# Mutating a nanobody against an ArnR1-like winged helix-turn-helix protein

A binder at this site must cover hydrophobic side chains while accommodating the charged groups among them: leucine, valine and isoleucine share the helices and strands with glutamate, lysine and histidine. The target is the ArnR1-like winged helix-turn-helix domain-containing protein of Coprobacillus cateniformis.

Target sequence: MKRRIEYSPNIILFQMIALLPENNFNLTLVAKLLQKERTNLYRLLTFLSTKDYDFYHIVDGKKLLTEEGIKLYTYAKVISHAYVQIQCIEKKSVPVTGTNR

Starting nanobody: QVQLQESGGGLVQAGGSLRLSCAASGGIFSIDIMGWFRQAPGKEREFVAASSRIPAYTYYADSVRGRFTISRDNAKNTVYLEMNSLKPEDTAVYYCAAIGIRRYPGGVYEVEIFWGQGTQVTVSS

Predicted complex (target, then binder):
Amino acid sequence: MKRRIEYSPNIILFQMIALLPENNFNLTLVAKLLQKERTNLYRLLTFLSTKDYDFYHIVDGKKLLTEEGIKLYTYAKVISHAYVQIQCIEKKSVPVTGTNR
Amino acid sequence: QVQLQESGGGLVQAGGSLRLSCAASGGIFSIDIMGWFRQAPGKEREFVAASSRIPAYTYYADSVRGRFTISRDNAKNTVYLEMNSLKPEDTAVYYCAAIGIRRYPGGVYEVEIFWGQGTQVTVSS
């Protein structure tokens, strides 16, 4: 039996990735938008920092997305949108649009 | 910086229609998502509708779905909000918003949200 679970934490990770650049990397604000604790999002951001690529670089005090970062941000938006659409199929009372916008 | 100019607000009777427009100008940013938020007196700003290019999709708050239609003219960097079957509850200042992406030398990107100054929509009984 496989004991690795990767799917539940992954959706919040992608939702965070989709929101951080648009919200000036304000982790507190993004946590509020996702109705999650800031510490949960901090752990996800730390996990992201373990990748073989960087999400962003700091240039003159600004957090700017790398080439990999802009792709990840773009795909994370697609994933987040698709997740909401799937939930709408299964639960007719769930809003179609993300509260993320 | 990207500048957003809303127009088309005004006073309308309940059941009536209005069309808002918002043009983005003056920036070195590539505009991705454009949309609308609104804020009624004493309430927090709330999402209304957005138009995304990638993925190509429109998003609506539940309170306006079926009554409002968002569209855009990519050549003009302009987004429109057709508001039909207006209710007094739709009374608010409507703000245009846009997500801009700027590429810097060295392969890094800035993502930023820009806001318009708002246009008043008042729906009378």

All structures and binding effects here are computed estimates, presumably reasonable but never measured. Each design is compared with its parent, the best design so far. Numbering runs sequentially along each chain, and residues belong to the nanobody unless marked as the target's.

## Tryptophan in place of Val111

Val111, in CDR3, sits against target Pro21, Glu22 and Tyr73. Against the parent, this variant loses heavily on predicted affinity. No reliable pose emerges, probably because the indole is too large for the space.

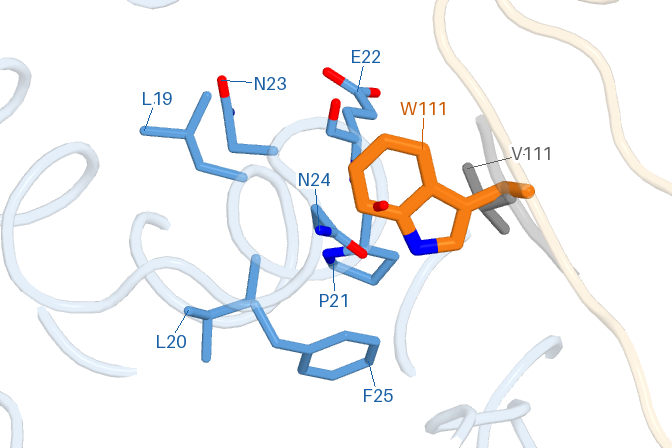
Tryptophan (orange) in place of Val111 (gray), overlaid on the parent's pose near target Pro21 and Glu22 (blue). The close-ups each come from a single predicted structure, whose polar contacts are dashed; some don't hold up in repeat predictions, and the text doesn't count them.

## Proline in place of Tyr104, methionine in place of Tyr109

In CDR3, Tyr104 touches target Leu64. Tyr109 pairs backbones with target Leu65, hydrogen-bonds to target Glu67, and lies against both and target Thr66 and Ile70. The prediction is a far worse binder. Its placement is uncertain, and either lost ring, or proline's constraint on the loop, could be responsible.

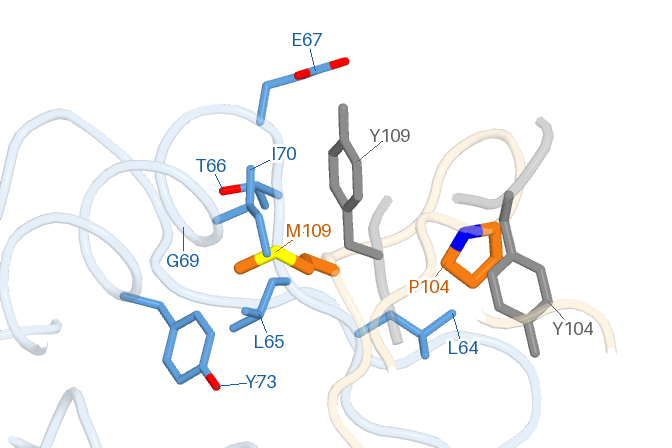
Pro104 and Met109 overlaid on the parent's pose, near target Leu64, Leu65, Glu67 and Ile70.

## Tyrosine in place of Val108

Val108 of CDR3 rests on target Leu64. With tyrosine, the interface is expected to become stronger, and this design becomes the parent. The ring keeps that contact, reaches target His57, Val59 and Thr66, and hydrogen-bonds to the histidine. Tyr104 gains a hydrogen bond to target Lys62 and Ile33 meets target Lys77, although Tyr109 loses some packing. Broader coverage of the strands plausibly explains the gain.

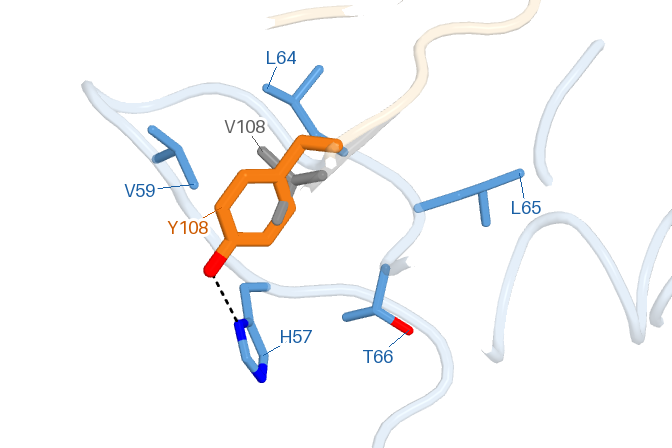
Tyrosine in place of Val108, with target His57, Val59, Leu64 and Thr66.

## Asparagine in place of Ile99, methionine in place of Ile101, isoleucine in place of Tyr109

Within CDR3, Ile99 touches target Glu22, Ile101 touches target Ile70, and Tyr109 engages target Leu65, Glu67 and Ile70. The variant falls far behind the parent on computed affinity. It has no dependable pose; the loop may no longer fit the helices, but no single mutation can be blamed.

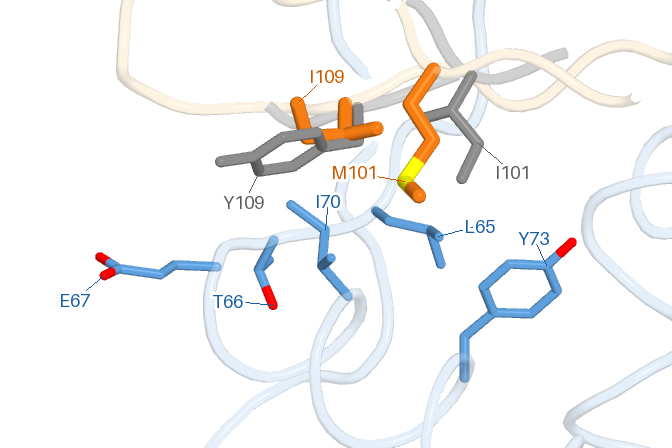
Met101 and Ile109, with target Leu65, Glu67 and Ile70.

## Tyrosine in place of Asp32, glycine in place of Ala56, threonine in place of Tyr108

Asp32 in CDR1 forms a salt bridge with target Lys77, Ala56 in CDR2 has no steady partner, and Tyr108 covers the target's strands. The modelled result is a much poorer binder, with no settled position. Losing the salt bridge, the ring or both is a plausible cause.

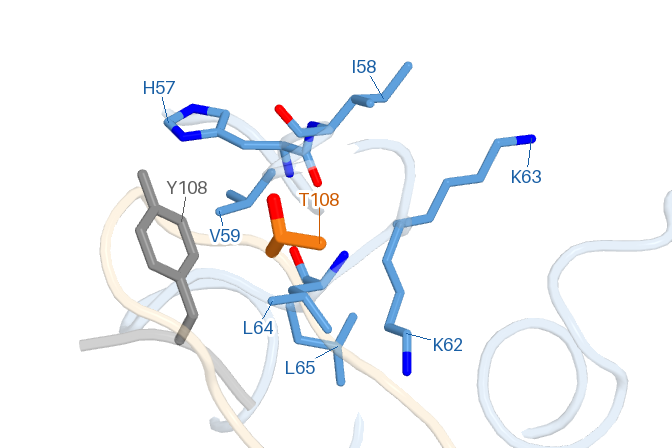
Threonine in place of Tyr108, overlaid on the parent's pose near target His57, Val59 and Leu64.

## Glycine in place of Ala56

Ala56, which lacks a stable contact, now changes alone. The predicted interface becomes neither stronger nor weaker, so alanine stays. The pose shifts, Gly56 grazes target His81, and Pro55 leaves target Val78. The preceding loss therefore probably involves position 32 or 108.

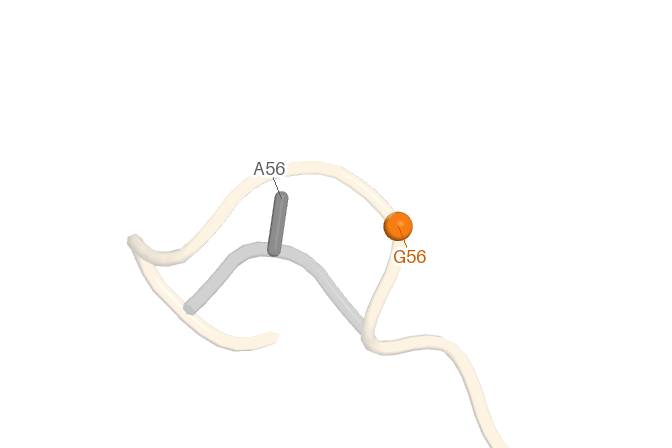
Glycine in place of Ala56, with the parent overlaid on the new pose.

## Glutamine in place of Asp32, tyrosine in place of Arg103, lysine in place of Gly107

Asp32 pairs with target Lys77. In CDR3, Arg103 forms a salt bridge with target Glu67, and Gly107 bonds to that residue's backbone. This variant loses by a wide margin on predicted affinity and cannot be placed reliably. Removing both salt bridges may contribute, as may losing glycine's flexibility.

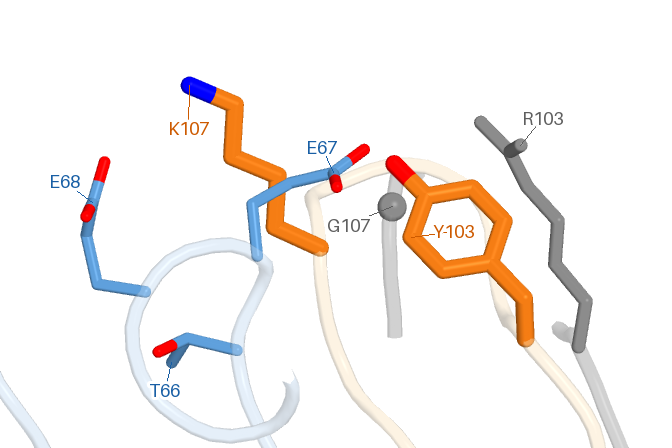
Tyr103 and Lys107 overlaid on the parent's pose, near target Thr66, Glu67 and Glu68.

## Valine in place of Arg103

Arg103 offers its positive charge to target Glu67. With valine, the prediction is a far worse binder, lacking a trustworthy pose. A short, neutral side chain cannot pair with the carboxylate, which suggests that this parent depends on arginine's charge or reach.

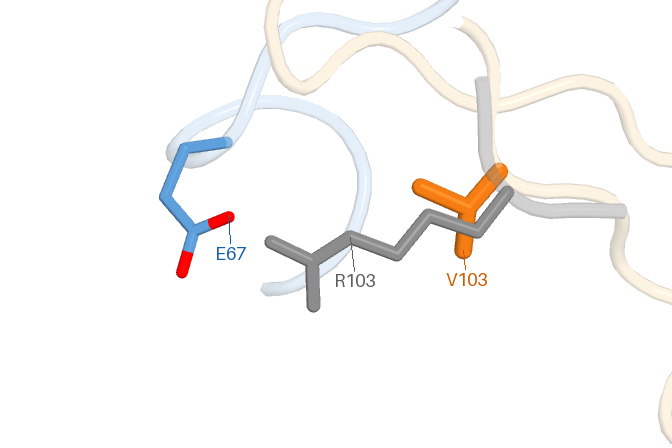
Valine in place of Arg103, with target Glu67.

## Aspartate in place of Tyr104, threonine in place of Val111

Tyr104 contacts target Lys62 and Leu64, while Val111 nestles among target Pro21, Glu22 and Tyr73. Under these mutations, the interface is expected to weaken greatly. No clear pose forms. Both put more polar groups where the parent packs against the target, and either could be costly.

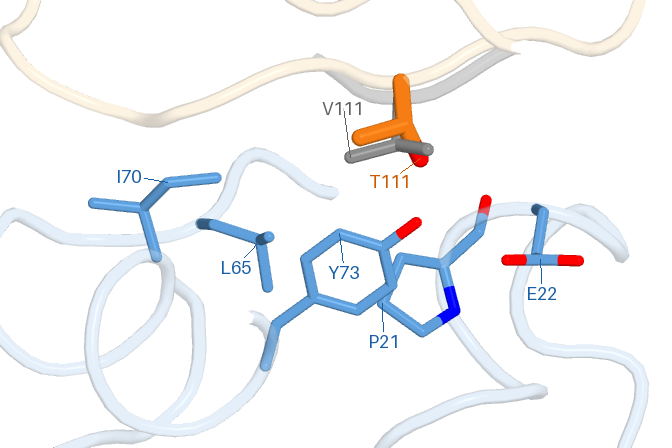
Threonine in place of Val111, overlaid on the parent's pose near target Pro21, Glu22 and Tyr73.

## Asparagine in place of Ile113

Ile113 in CDR3 only brushes target Glu22. The asparagine variant wins on predicted affinity and is carried forward. Its amide hydrogen-bonds to the backbone of target Glu22, which isoleucine's side chain cannot do, and this may explain the gain. The pose also shifts, bringing Pro55 onto target His81 and taking Ile33 off target Lys77.

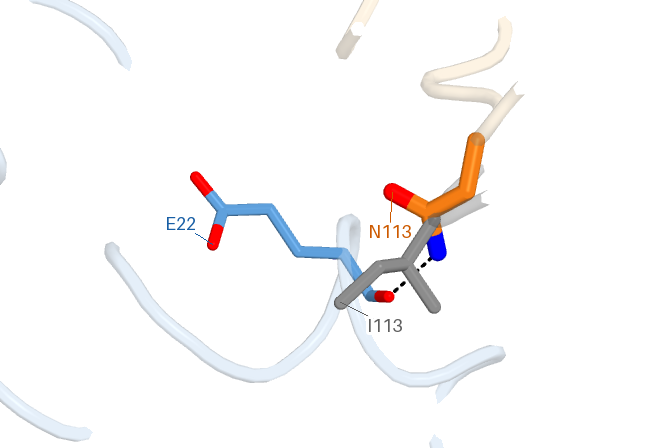
Asparagine in place of Ile113, with target Glu22.

## Lysine in place of Glu112

Glu112 in CDR3 makes no lasting target contact. Reversing its charge gives essentially no change in computed binding, and the parent stays. Lysine finds no partner either, while Arg102 comes near the like charge of target Lys62.

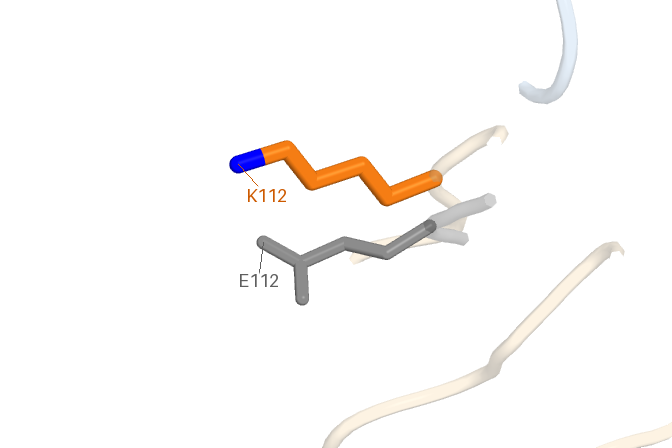
Lysine in place of Glu112.

## Threonine in place of Ile33, serine in place of Gly106

Neither Ile33 in CDR1 nor Gly106 in CDR3 steadily touches the target. With both mutations, the modelled interface becomes stronger, and both pass into the parent. Neither new residue makes a steady contact. Framework Phe47 meets target Val96, but Ile101 leaves target Ile70, and Gly107 and Tyr109 lose their hydrogen bonds to target Glu67. These contacts do not explain the gain.

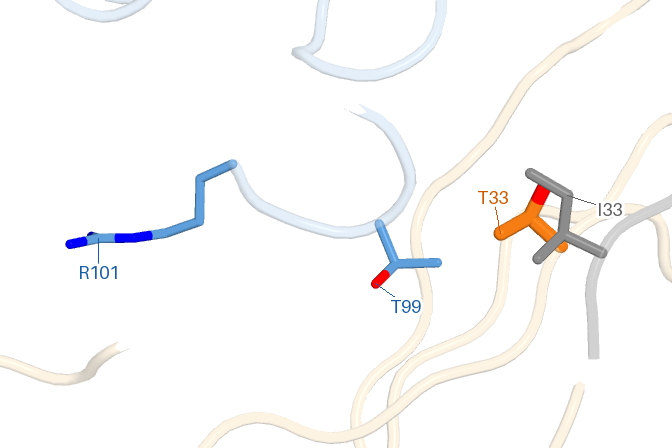
Threonine in place of Ile33, with target Thr99 and Arg101.

## Histidine in place of Asp32, leucine in place of Arg53, lysine in place of Glu112

Asp32 holds its salt bridge to target Lys77, whereas Arg53 in CDR2 and Glu112 have no regular partners. This variant beats the parent on predicted affinity, and all three mutations are kept.

In a shifted pose, His32 lies against target Lys77 and hydrogen-bonds to target Tyr73, while Leu53 and Lys112 remain unengaged. Ile101 regains target Ile70, Tyr104 bonds to target Lys62, and Phe47 leaves target Val96. Histidine's mix of packing and hydrogen bonding may suit this helix, but its contribution is not isolated.

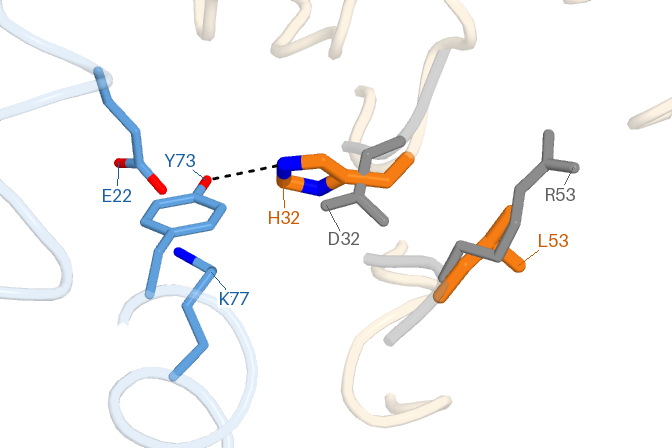
His32 and Leu53, with target Glu22, Tyr73 and Lys77.

## Tyrosine in place of Ile99

Ile99 leans on target Glu22. Tyrosine gives a worse predicted binder and is dropped. It touches the same residue, so the contacts leave the loss unexplained.

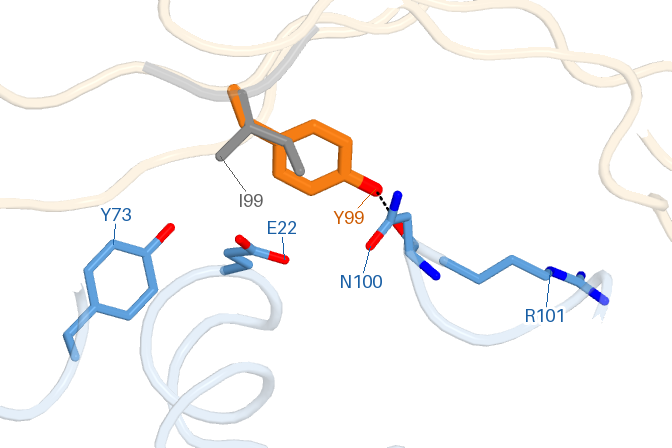
Tyrosine in place of Ile99, with target Glu22 and Tyr73.

## Arginine in place of Pro55

Pro55 in CDR2 rests against target Val78 and His81. With arginine, the interface is expected to weaken. Only the valine contact survives at this position, and Tyr57 loses a hydrogen bond to target Gln85. Proline's compact, rigid ring may help seat the loop.

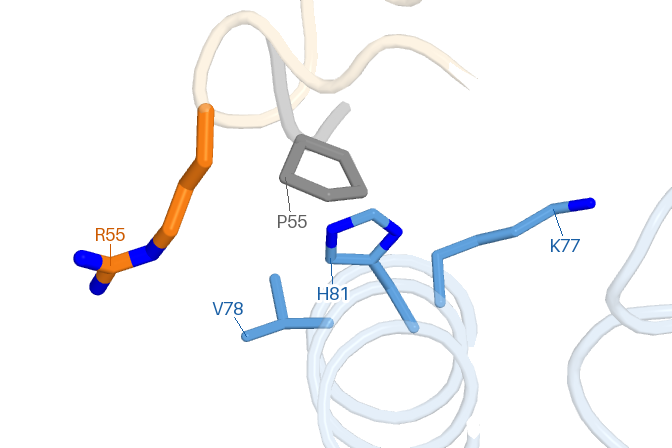
Arginine in place of Pro55, with target Lys77, Val78 and His81.

## Tryptophan in place of Ile54

Ile54 in CDR2 lies along target Lys77. The tryptophan variant loses to the parent on modelled affinity. The indole merely skims target Thr74, and the shifted pose lacks the hydrogen bonds from His32 to target Tyr73 and from Tyr57 to target Gln85. Its bulk probably displaces the neighbouring loops.

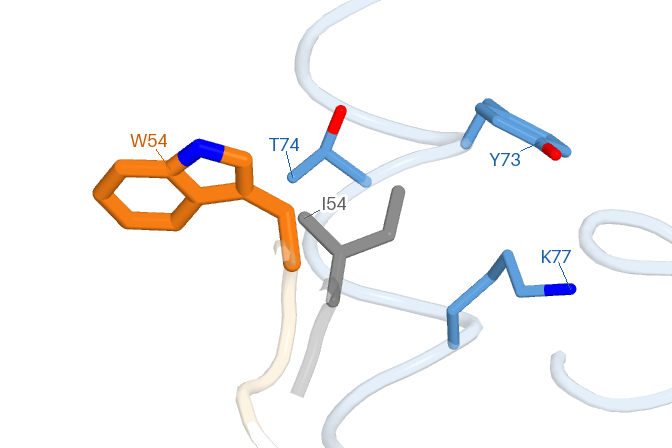
Tryptophan in place of Ile54, with target Tyr73, Thr74 and Lys77.

## Valine in place of Ile54, tryptophan in place of Tyr57, threonine in place of Tyr104

Ile54 touches target Lys77, its CDR2 neighbour Tyr57 engages target His81 and Gln85, and Tyr104 spans target Lys62 and Leu64. The computed result is a far worse binder. The pose moves, Val54 and Thr104 make only glancing contacts, and Trp57 keeps target His81 but loses the hydrogen bond. Together these losses seem to outweigh a restored bond from Tyr109 to target Glu67.

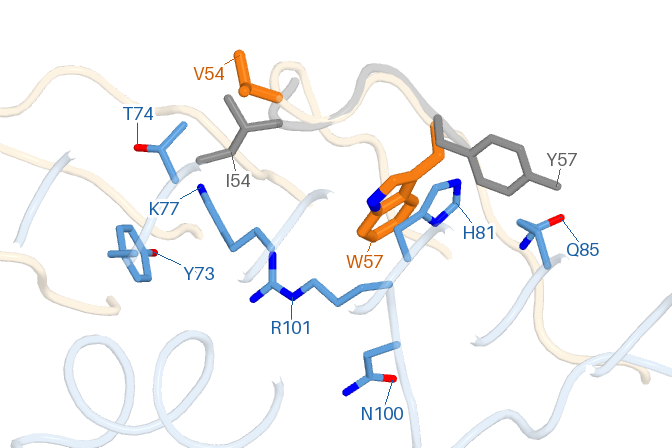
Val54 and Trp57, with target Thr74, Lys77, His81 and Gln85.

## Isoleucine in place of Tyr57, histidine in place of Tyr109

Tyr57 rests on target His81 and bonds to target Gln85; Tyr109 contacts target Leu65, Glu67 and Ile70. Under these mutations, the predicted interface becomes much weaker. Ile57 has no hydroxyl for target Gln85, and His109 no longer covers target Glu67. The other contacts persist, so either loss may matter.

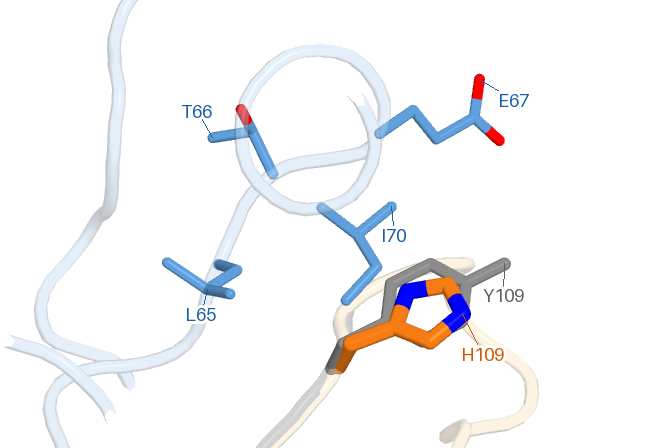
Histidine in place of Tyr109, with target Leu65, Glu67 and Ile70.

## Leucine in place of Gly107, histidine in place of Glu110

Gly107 now only grazes target Glu67. Nearby in CDR3, Glu110 forms a salt bridge with target Lys62 and touches target Leu64. This variant trails the parent on predicted affinity. Leu107 settles against target Glu67 and His110 retains target Leu64, but the salt bridge disappears, along with hydrogen bonds from His32 and Tyr104. The missing negative charge is a plausible cause, though it is not tested alone.

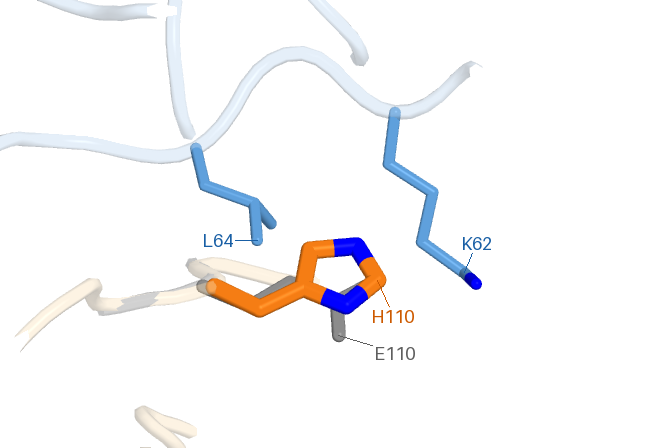
Histidine in place of Glu110, with target Lys62 and Leu64.

## What this target wants from a binder

The best design carries His32, Thr33, Leu53, Ser106, Tyr108, Lys112 and Asn113. It is predicted to bind far better than the starting nanobody, with a confidently modelled interface.

Final sequence: QVQLQESGGGLVQAGGSLRLSCAASGGIFSIHTMGWFRQAPGKEREFVAASSLIPAYTYYADSVRGRFTISRDNAKNTVYLEMNSLKPEDTAVYYCAAIGIRRYPSGYYEVKNFWGQGTQVTVSS

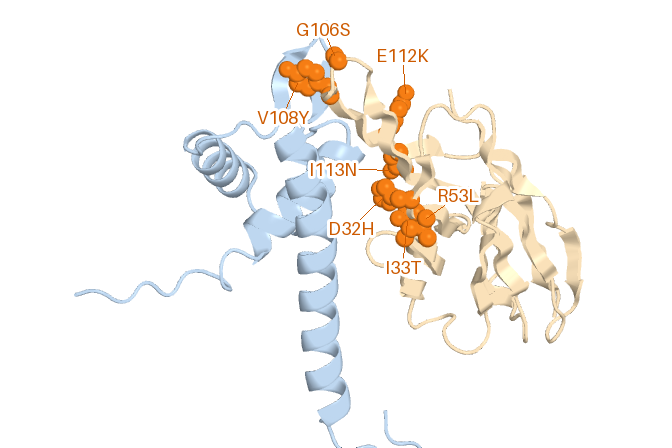
The whole final complex, with the target pale blue, the nanobody pale orange and the mutated side chains as orange spheres.

Along the target's strands, the predictions favor tyrosines and a complementary charge in CDR3. Tyr108 covers target His57, Val59 and Leu64, while Tyr104 and Glu110 share target Lys62 and Leu64. Tyr109 pairs backbones with target Leu65 and covers target Glu67 and Ile70.

On the helices, they favor compact nonpolar residues: Val111 and Ile99 around target Glu22, Ile101 on target Ile70, and Ile54 and Pro55 at target Lys77 and Val78. Hydrogen-bonding rings complete this surface, with His32, Tyr59 and Tyr57 reaching target Tyr73, His81 and Gln85, respectively. They also favor asparagine at 113 and keeping Arg103, although neither is among the final design's steady contacts.

The predictions argue against large aromatics at 54, 99 and 111, and against arginine at 55. Every design that replaces an interface tyrosine also fares far worse in the models, though always alongside other mutations.